Target, a helix-hairpin-helix domain-containing protein from Paraglaciecola: MMNKYTVAFLFSLSSLLFLPSFLHAAPVKNEASQVKTVKVNINTAHLEELILLPGIGAKKAQSIIEYRTKNGKFKSLNELTEVKGIGSKMLQKLEGRIKLN

Starting antibody Fv: VH: EVQLQESGPSLVKPSQTLSLTCSVTGDSITREANSWIRKFPGNKLEYMGYIDKFGDTEYHPSLKSRISITRDTSKNQYYLQLNSVTTEDTATYYCARGLLEYWGQGTSVTVSS VL: DIVLTQSPATLSVTPGDSVSLSCRASQSVYNRLHWYQQKSHESPRLLIKYASTRESGIPSRFSGSGSGTDFTLSINSVETEDFGMYFCQQTDKSPWTFGGGTKLEIK

Here is the predicted structure of the unmutated complex.
């Protein structure tokens, strides 16, 4: 299991002195679905980060890396559709989960 | 088939600007990233930087203050400028393309008084 | 910067020998490690990309293996045209860097 861009979720109890200062969030809190979105930077992410994206397996993740290596950094999210195996439908699934910078 | 060829001076004086041209045939320079690499005496290779298909550049941090890579898409050429050269910049300079599948022949540049 | 350390620095062999060249990265580069050959008075030539994928036109006696920090280029039954310099390169993190090279020479 490789590393992940997941921000830790924090909680609230007994330990008045050790409450996580940056987080907020409940147990598995009532707002879990609104937990901060950790977007994957498609210009810098490694294979293990890319395969966490919906619809992106090892082959597509490798294709993303190969594309940015041969062509330079992605300039727009739409440019992902030039990567083999990533079309408009897949791009829609990725919206909100990816970033360029 | 894609071919690259470097051109420019073989001798440059210290403190001057080294200017090289890479002429590309067989495909547009706007299809992939285009790079400059140099090989020092002693066989040490350094990736200097690239200009991507959109014209944006990335440079080796140690060169960032004095390097410029530009292009002219109508001539299908891209260029290296390296300002304020010293004898440490003596090397063979290569242009290359993509994941460096294509390399020019290289051009030897000596920086000397 | 990611440092790539190639060993040995020089490898003296007889044609027909099988050899392995090592490239070690100072931190994981995953599979973003590539191998180049440079013969005397020639430009580098891409042999292996992404650790193990042979570039088109490269003889099958060349193969690559490894991931993370440890990589190997293998040449099965060295031929006379194989003598020269071999470089590894990583493209995982900017700046892209090359190893110091291994010289393959005739014994």
């Amino acid at each position: 299991m490789m590393n992940k861009y997941t921000v830790a979720f924090l909680f609230s109890l007994s330990s008045l002195l050790f409450l996580p200062s940056f987080l907020h969030a409940a147990p598995v809190k009532n707002e879990a679905s609104q937990v901060k979105t950790v977007k994957v930077n498609i210009n810098t992410a490694h294979l293990e980060e890319l395969i966490l994206l919906p619809g992106i397996g090892a082959k597509k993740a490798q294709s993303i890396i190969e594309y940015r290596t041969k062509n330079g950094k992605f300039k727009s999210l739409n440019e992902l559709t030039e990567v083999k195996g990533i079309g408009s439908k897949m791009l829609q699934k990725l919206e909100g989960r990816i970033k360029l910078n | 088939e894609v071919q690259l060829q470097e051109s420019g001076p073989s001798l440059v004086k210290p403190s001057q600007t080294l200017s090289l041209t890479c002429s590309v045939t067989g495909d547009s320079i706007t299809r992939e990233a285009n790079s400059w690499i140099r090989k020092f005496p002693g066989n040490k290779l350094e990736y200097m930087g690239y200009i991507d298909k959109f014209g944006d550049t990335e440079y080796h941090p140690s060169l960032k203050s004095r390097i410029s890579i530009t292009r002219d898409t109508s001539k299908n050429q891209y260029y290296l400028q390296l300002n304020s050269v010293t004898t440490e910049d003596t090397a063979t300079y290569y242009c290359a393309r993509g994941l460096l599948e294509y390399w020019g022949q290289g051009t030897s540049v000596t920086v000397s008084s | 910067d990611i440092v790539l350390t190639q060993s040995p620095a020089t490898l003296s062999v007889t044609p027909g020998d099988s050899v392995s060249l090592s490239c070690r990265a100072s931190q994981s580069v995953y599979n973003r490690l590539h191998w180049y050959q440079q013969k005397s008075h020639e430009s580098p030539r891409l042999l292996i990309k992404y650790a193990s994928t042979r570039e088109s036109g490269i003889p099958s006696r060349f193969s690559g293996s490894g991931s993370g920090t440890d990589f190997t280029l293998s040449i099965n039954s060295v031929e006379t045209e194989d003598f020269g310099m071999y470089f590894c390169q990583q493209t995982d993190k900017s700046p892209w860097t090359f190893g110091g090279g291994t010289k393959l020479e005739i014994k």

The site centred on the target helix spanning Q62 to N71. The heavy chain covered its end and the following loop, pairing acidic side chains with target K70, K73 and K75 and reaching E79. The light chain lay against target Q62, I65, E66 and T69, and extended to H46 and E48. Numbering is sequential along each chain, with no antibody scheme applied. All structures and binding effects here were computed rather than measured, and may be mistaken.

The first candidate combined heavy-chain A33→L and F54→Y with light-chain W96→R. The alanine had touched target N71 and shared a backbone hydrogen bond with K70, the phenylalanine had rested on target K75 and E79, and the tryptophan on target T69. Predicted affinity rose sharply, making this the incumbent. Heavy-chain L33 added packing against target K70, heavy-chain Y54 added a hydrogen bond to target E79, and light-chain R96 bonded to the backbone of target T69. Light-chain T91 also met that threonine, while heavy-chain E32, Y50 and L99 lost some packing. Supplying donors to a polar surface plausibly helped, but no single substitution could be credited.

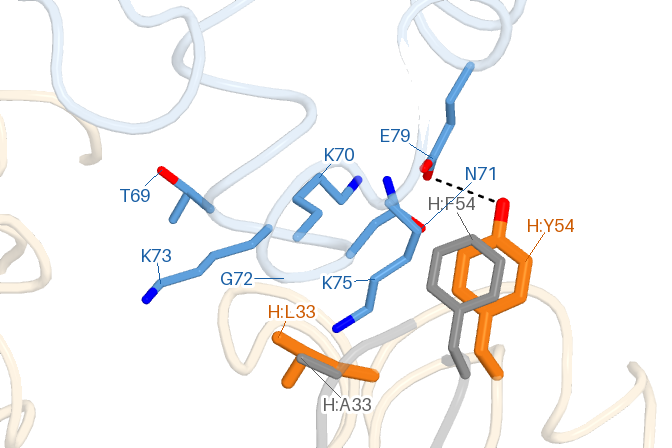
Heavy-chain A33→L and F54→Y, with old side chains in gray, new ones in orange, and target residues including K70, N71, K75 and E79 in blue. Only one of the repeated predictions is pictured each time, with dashes for its possible hydrogen bonds; the discussion ignores those that don't recur across predictions.

Next came heavy-chain L99→Y with light-chain N31→F and R32→K. The leucine had grazed target T69 and K70, and the asparagine had hydrogen-bonded to target Q62. The arginine had bonded to target H46 and lain against I65, close to the positive R68. Predicted affinity fell far below the incumbent's. No reliable binding arrangement emerged, so crowding by the new rings or loss of polar contacts remained guesses.

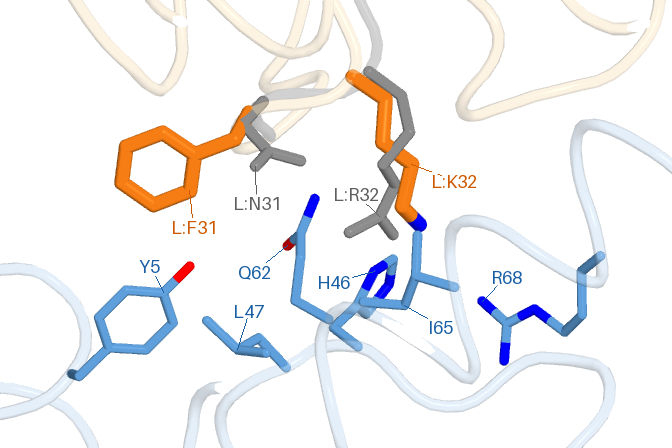
Light-chain R32→K and N31→F, with target residues including H46, Q62, I65 and R68.

Light-chain D92→N changed a CDR-L3 aspartate that only brushed target H46. Predicted affinity fell. The asparagine held no lasting contact with the target. Since the two side chains are similar in shape, the negative charge may have mattered more than that faint contact suggested.

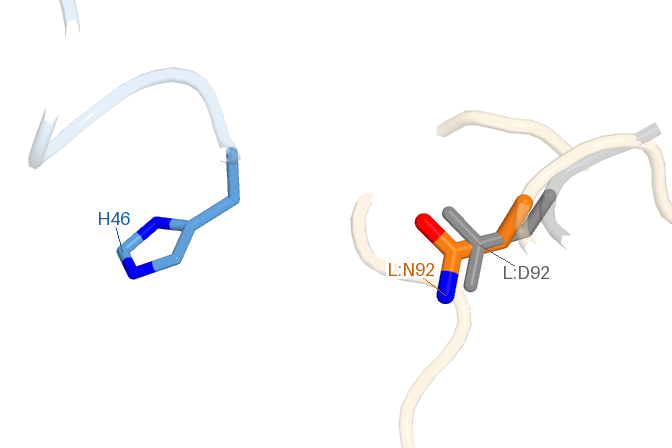
Light-chain D92→N beside target H46.

Heavy-chain T57→P replaced a CDR-H2 threonine with no consistent target contact. Predicted affinity was essentially unchanged, and the incumbent stayed. Proline did not engage the target either, and although neighbouring heavy-chain D56 lost its packing on target K75, this carried no evident net cost.

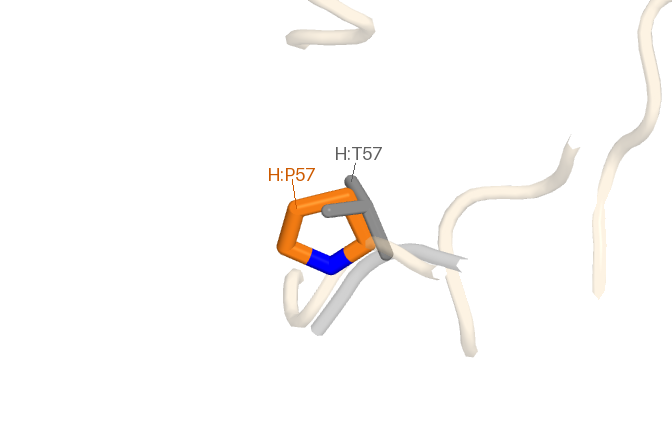
Heavy-chain T57→P, with no target residue near enough to show.

Another candidate joined heavy-chain L33→Y and Y54→D to light-chain Y30→K. Heavy-chain L33 had sat against target K70 and N71, heavy-chain Y54 against target K75 and E79, and light-chain Y30 against target H46. There was a steep fall in predicted affinity, and the complex could not be placed with confidence. An aspartate facing target E79 could have been repelled, but either other substitution might also have contributed.

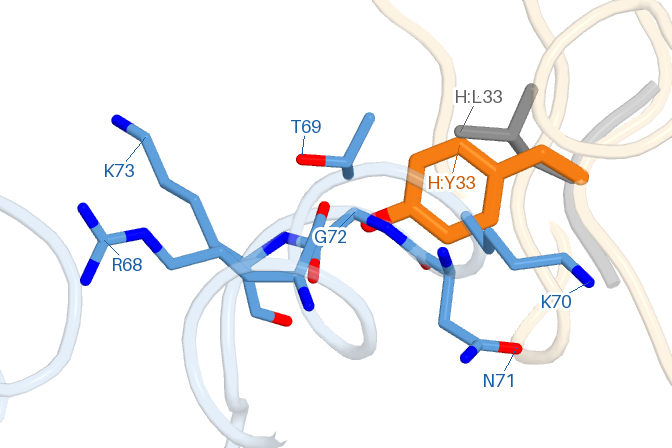
Heavy-chain L33→Y overlaid on the earlier design's pose, beside target residues R68 through K73.

Light-chain S94→A removed a CDR-L3 hydroxyl that had no regular partner on the target. Predicted affinity held about level, and serine was retained. Alanine also stayed clear of the target, suggesting that this hydroxyl contributed little.

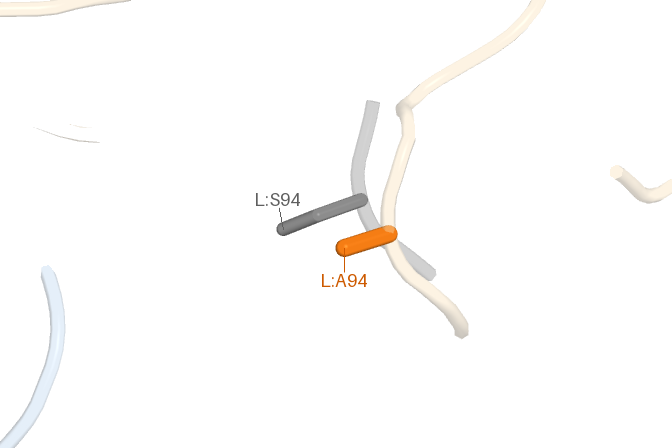
Light-chain S94→A, with no target residue within drawing range.

Light-chain R32→Q revisited the CDR-L1 arginine that bonded to target H46, leaned on I65 and sat near R68. Predicted affinity rose by a wide margin, and this became the incumbent. Glutamine kept the packing on target I65 but gave up the hydrogen bond to H46, which now bonded to light-chain D92. The likely benefit was relief of repulsion from target R68 by a neutral side chain still long enough to pack. The earlier lysine would have preserved that repulsion, though it was never tested alone.

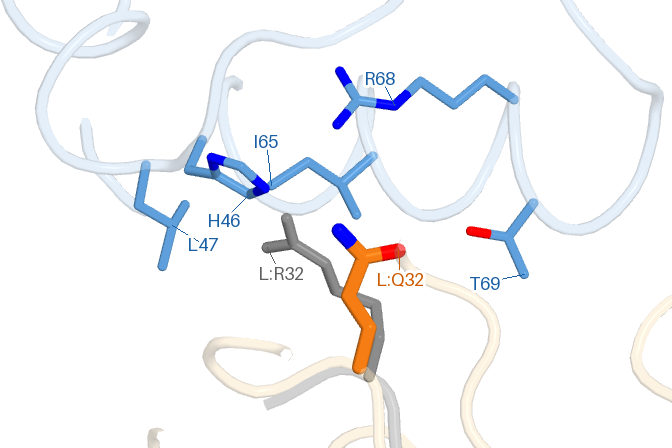
Light-chain R32→Q among target H46, L47, I65, R68 and T69.

In the same loop, light-chain Y30→S replaced a ring that rested on target H46. Predicted affinity rose, and the substitution was carried forward. Serine still touched target H46 and added a hydrogen bond to E48, while light-chain Y50 gained packing on target I65. The shorter side chain probably placed its hydroxyl better for the carboxylate and may have let the light chain settle closer.

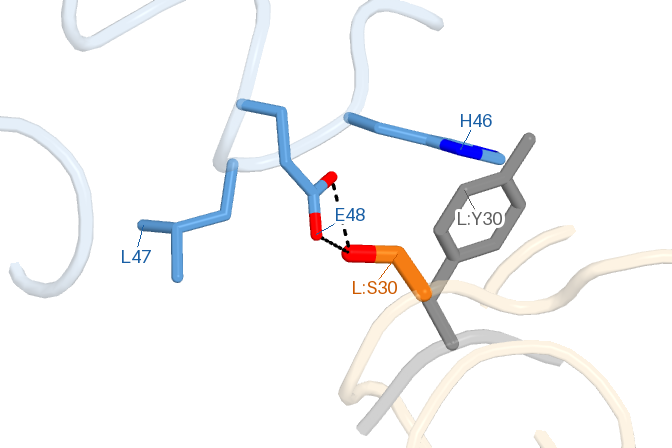
Light-chain Y30→S near target H46, L47 and E48.

Heavy-chain Y54→D and G98→R were then tried with light-chain S28→Y. The tyrosine had packed against target K75 and E79 and bonded to the latter. The glycine had only skimmed target T69 and K70, and the serine target H46. Against the incumbent, predicted affinity fell heavily. Heavy-chain D54 formed a salt bridge with target K75 but sat near the negative E79, and heavy-chain R98 approached the positive target K70. Heavy-chain K53 traded its bond to target Y67 for a salt bridge with E79, and heavy-chain E58 lost its bridge to target K73. Light-chain Y28 gained contacts with target H46 and E48, but the like-charge pairings and lost bonds apparently outweighed the gains.

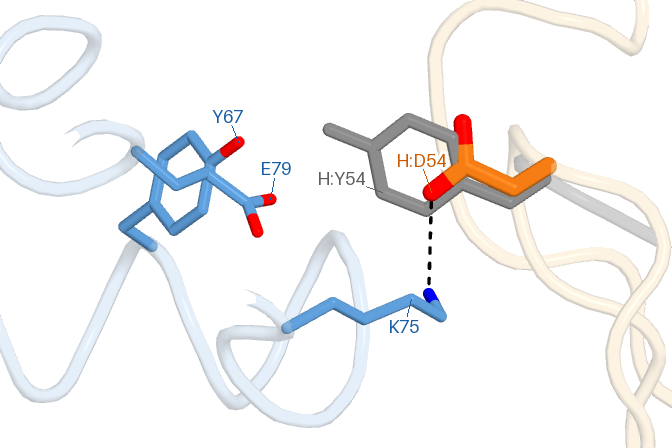
Heavy-chain Y54→D with target Y67, K75 and E79.

Heavy-chain E32→D shortened a CDR-H1 glutamate that by then lay against target K70 again. A fall in predicted affinity followed. Aspartate scarcely reached target K70 and N71. With the charge preserved, lost reach was the likeliest explanation.

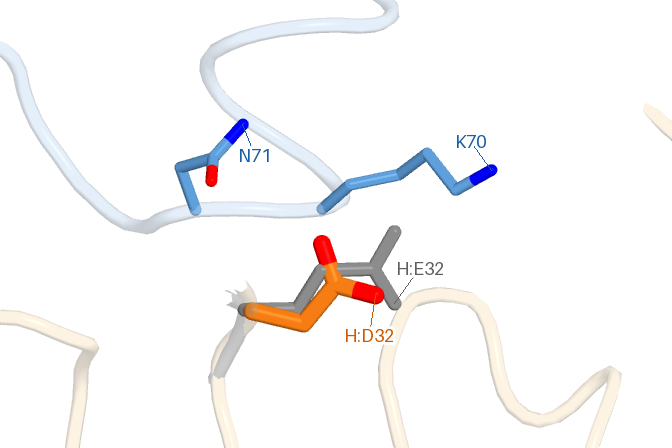
Heavy-chain E32→D next to target K70 and N71.

The next candidate carried heavy-chain L99→V and E101→S with light-chain R96→N. The leucine had packed against target K70, the glutamate had formed a salt bridge with it, and the arginine had bonded to the backbone of target T69. Predicted affinity fell markedly. Valine still packed, against target T69 and K70, but neither serine nor asparagine held a target contact. Losing the long polar side chains at the helix end seemed the probable cause, although the effects were not separated.

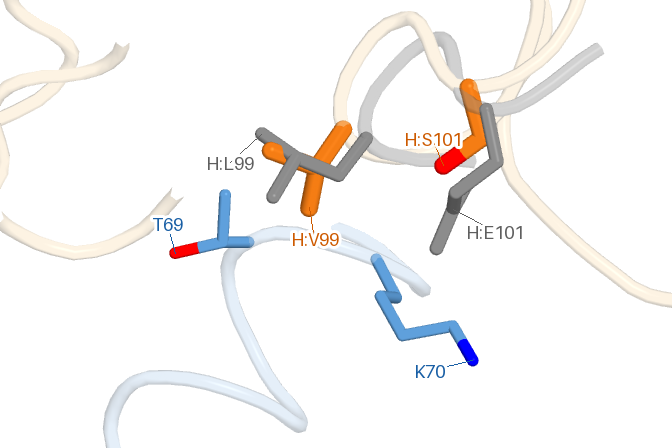
Heavy-chain L99→V and E101→S beside target T69 and K70.

Heavy-chain K53→Y exchanged a CDR-H2 lysine that hydrogen-bonded to target Y67 and lay along N71. The result was a large fall in predicted affinity. No dependable pose was available to explain it, though a rigid ring may have fitted poorly where a flexible chain had been.

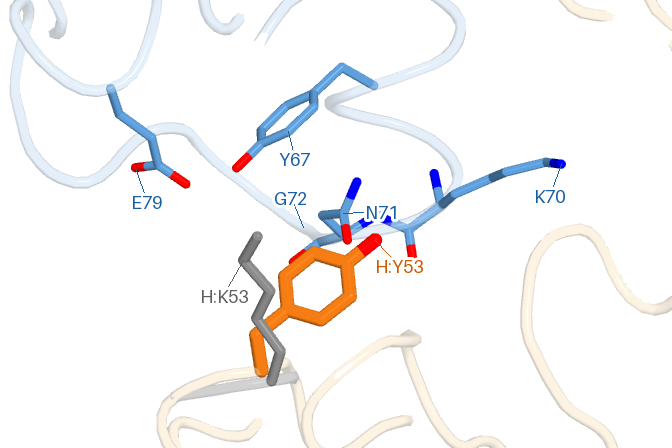
Heavy-chain K53→Y superimposed on the earlier design's pose, with target residues including Y67, N71 and E79.

Heavy-chain K53→N put a small amide in place of the same partner of target Y67 and N71. Predicted affinity fell, though less than with tyrosine. Asparagine made only glancing contact with those residues, suggesting that the position depended on lysine's length, and perhaps its charge.

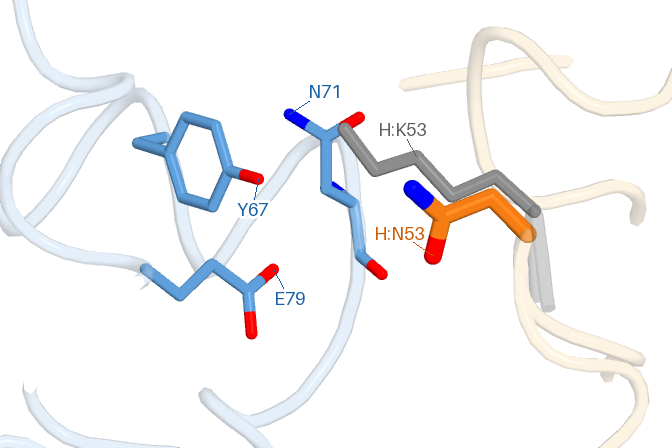
Heavy-chain K53→N near target Y67, N71 and E79.

Light-chain D92→L replaced the aspartate that now both packed against target H46 and hydrogen-bonded to it. Predicted affinity fell relative to the incumbent. Leucine kept only the packing, and new bonds from light-chain S30 to the target L47 backbone and from light-chain Q32 to target R68 did not compensate. Together with the asparagine result, this pointed to a preference for a carboxylate beside the histidine.

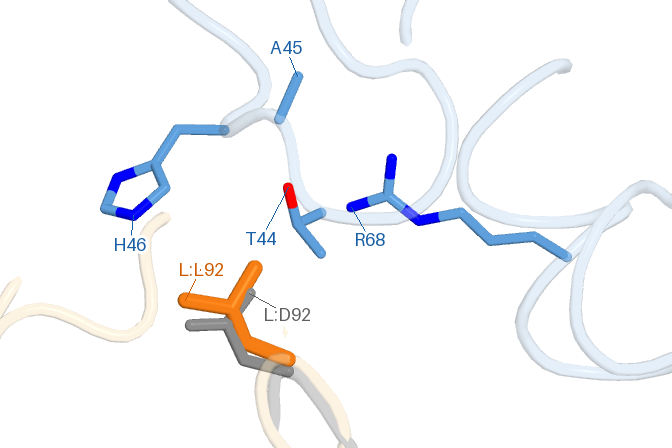
Light-chain D92→L with target T44, A45, H46 and R68.

Heavy-chain K53→F was combined with light-chain S30→I and D92→T. The original residues had hydrogen-bonded to target Y67, E48 and H46, respectively. Predicted affinity fell a long way, and no trustworthy pose was obtained. Removing those polar partners was a plausible cause, consistent with the single substitutions at heavy-chain 53 and light-chain 92, but the blame could not be divided.

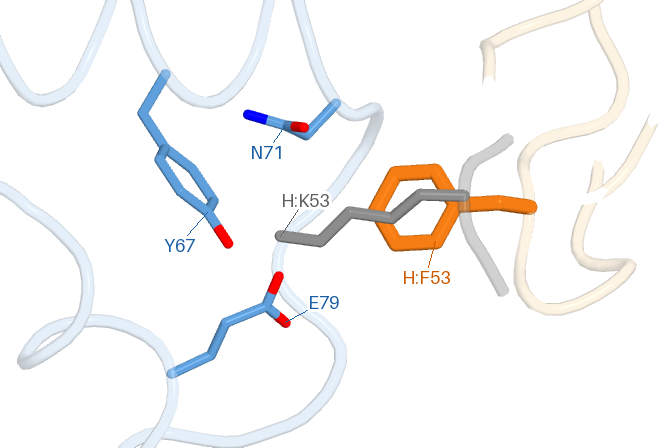
Heavy-chain K53→F placed on the earlier design's pose, beside target Y67, N71 and E79.

The best design overall carried heavy-chain A33→L and F54→Y with light-chain Y30→S, R32→Q and W96→R, and its predicted affinity was far above the starting antibody's.

Its sequence: VH: EVQLQESGPSLVKPSQTLSLTCSVTGDSITRELNSWIRKFPGNKLEYMGYIDKYGDTEYHPSLKSRISITRDTSKNQYYLQLNSVTTEDTATYYCARGLLEYWGQGTSVTVSS VL: DIVLTQSPATLSVTPGDSVSLSCRASQSVSNQLHWYQQKSHESPRLLIKYASTRESGIPSRFSGSGSGTDFTLSINSVETEDFGMYFCQQTDKSPRTFGGGTKLEIK

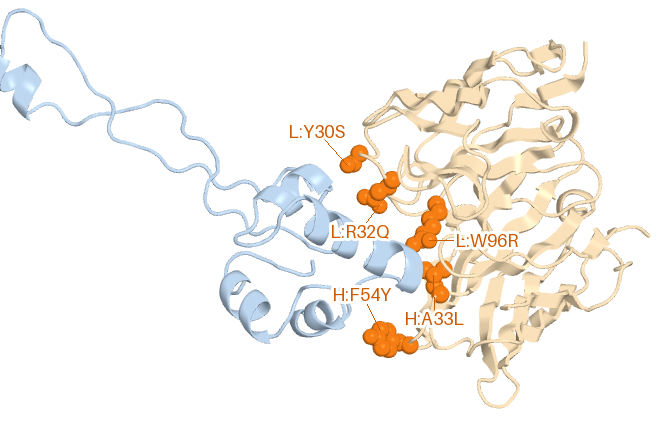
The whole final complex, with the target in pale blue, the binder in pale orange and side chains that differ from the start as orange spheres.

In this confidently modelled interface, the predictions favored an acidic heavy-chain surface around the target's lysines: heavy-chain E101 and a full-length E32 at target K70, heavy-chain E58 at target K73, and heavy-chain D52 and D56 at target K75. They also favored a long, flexible lysine at heavy-chain 53 to reach target Y67 and N71. Heavy-chain L33 and Y54 and light-chain R96 were supported as a group, supplying packing at the helix end and donors for target E79 and the T69 backbone.

Around target H46, E48 and I65, the preferred light-chain residues were a small hydroxyl at 30, a neutral amide at 32 and a carboxylate at 92. The predictions argued against positive charge near target R68, and against shortening heavy-chain E32 or swapping heavy-chain K53 for a ring or a short amide. Less directly, from combined substitutions, they also discouraged an acid facing target E79, a base facing target K70, and trimming the long polar side chains at heavy-chain 101 and light-chain 96.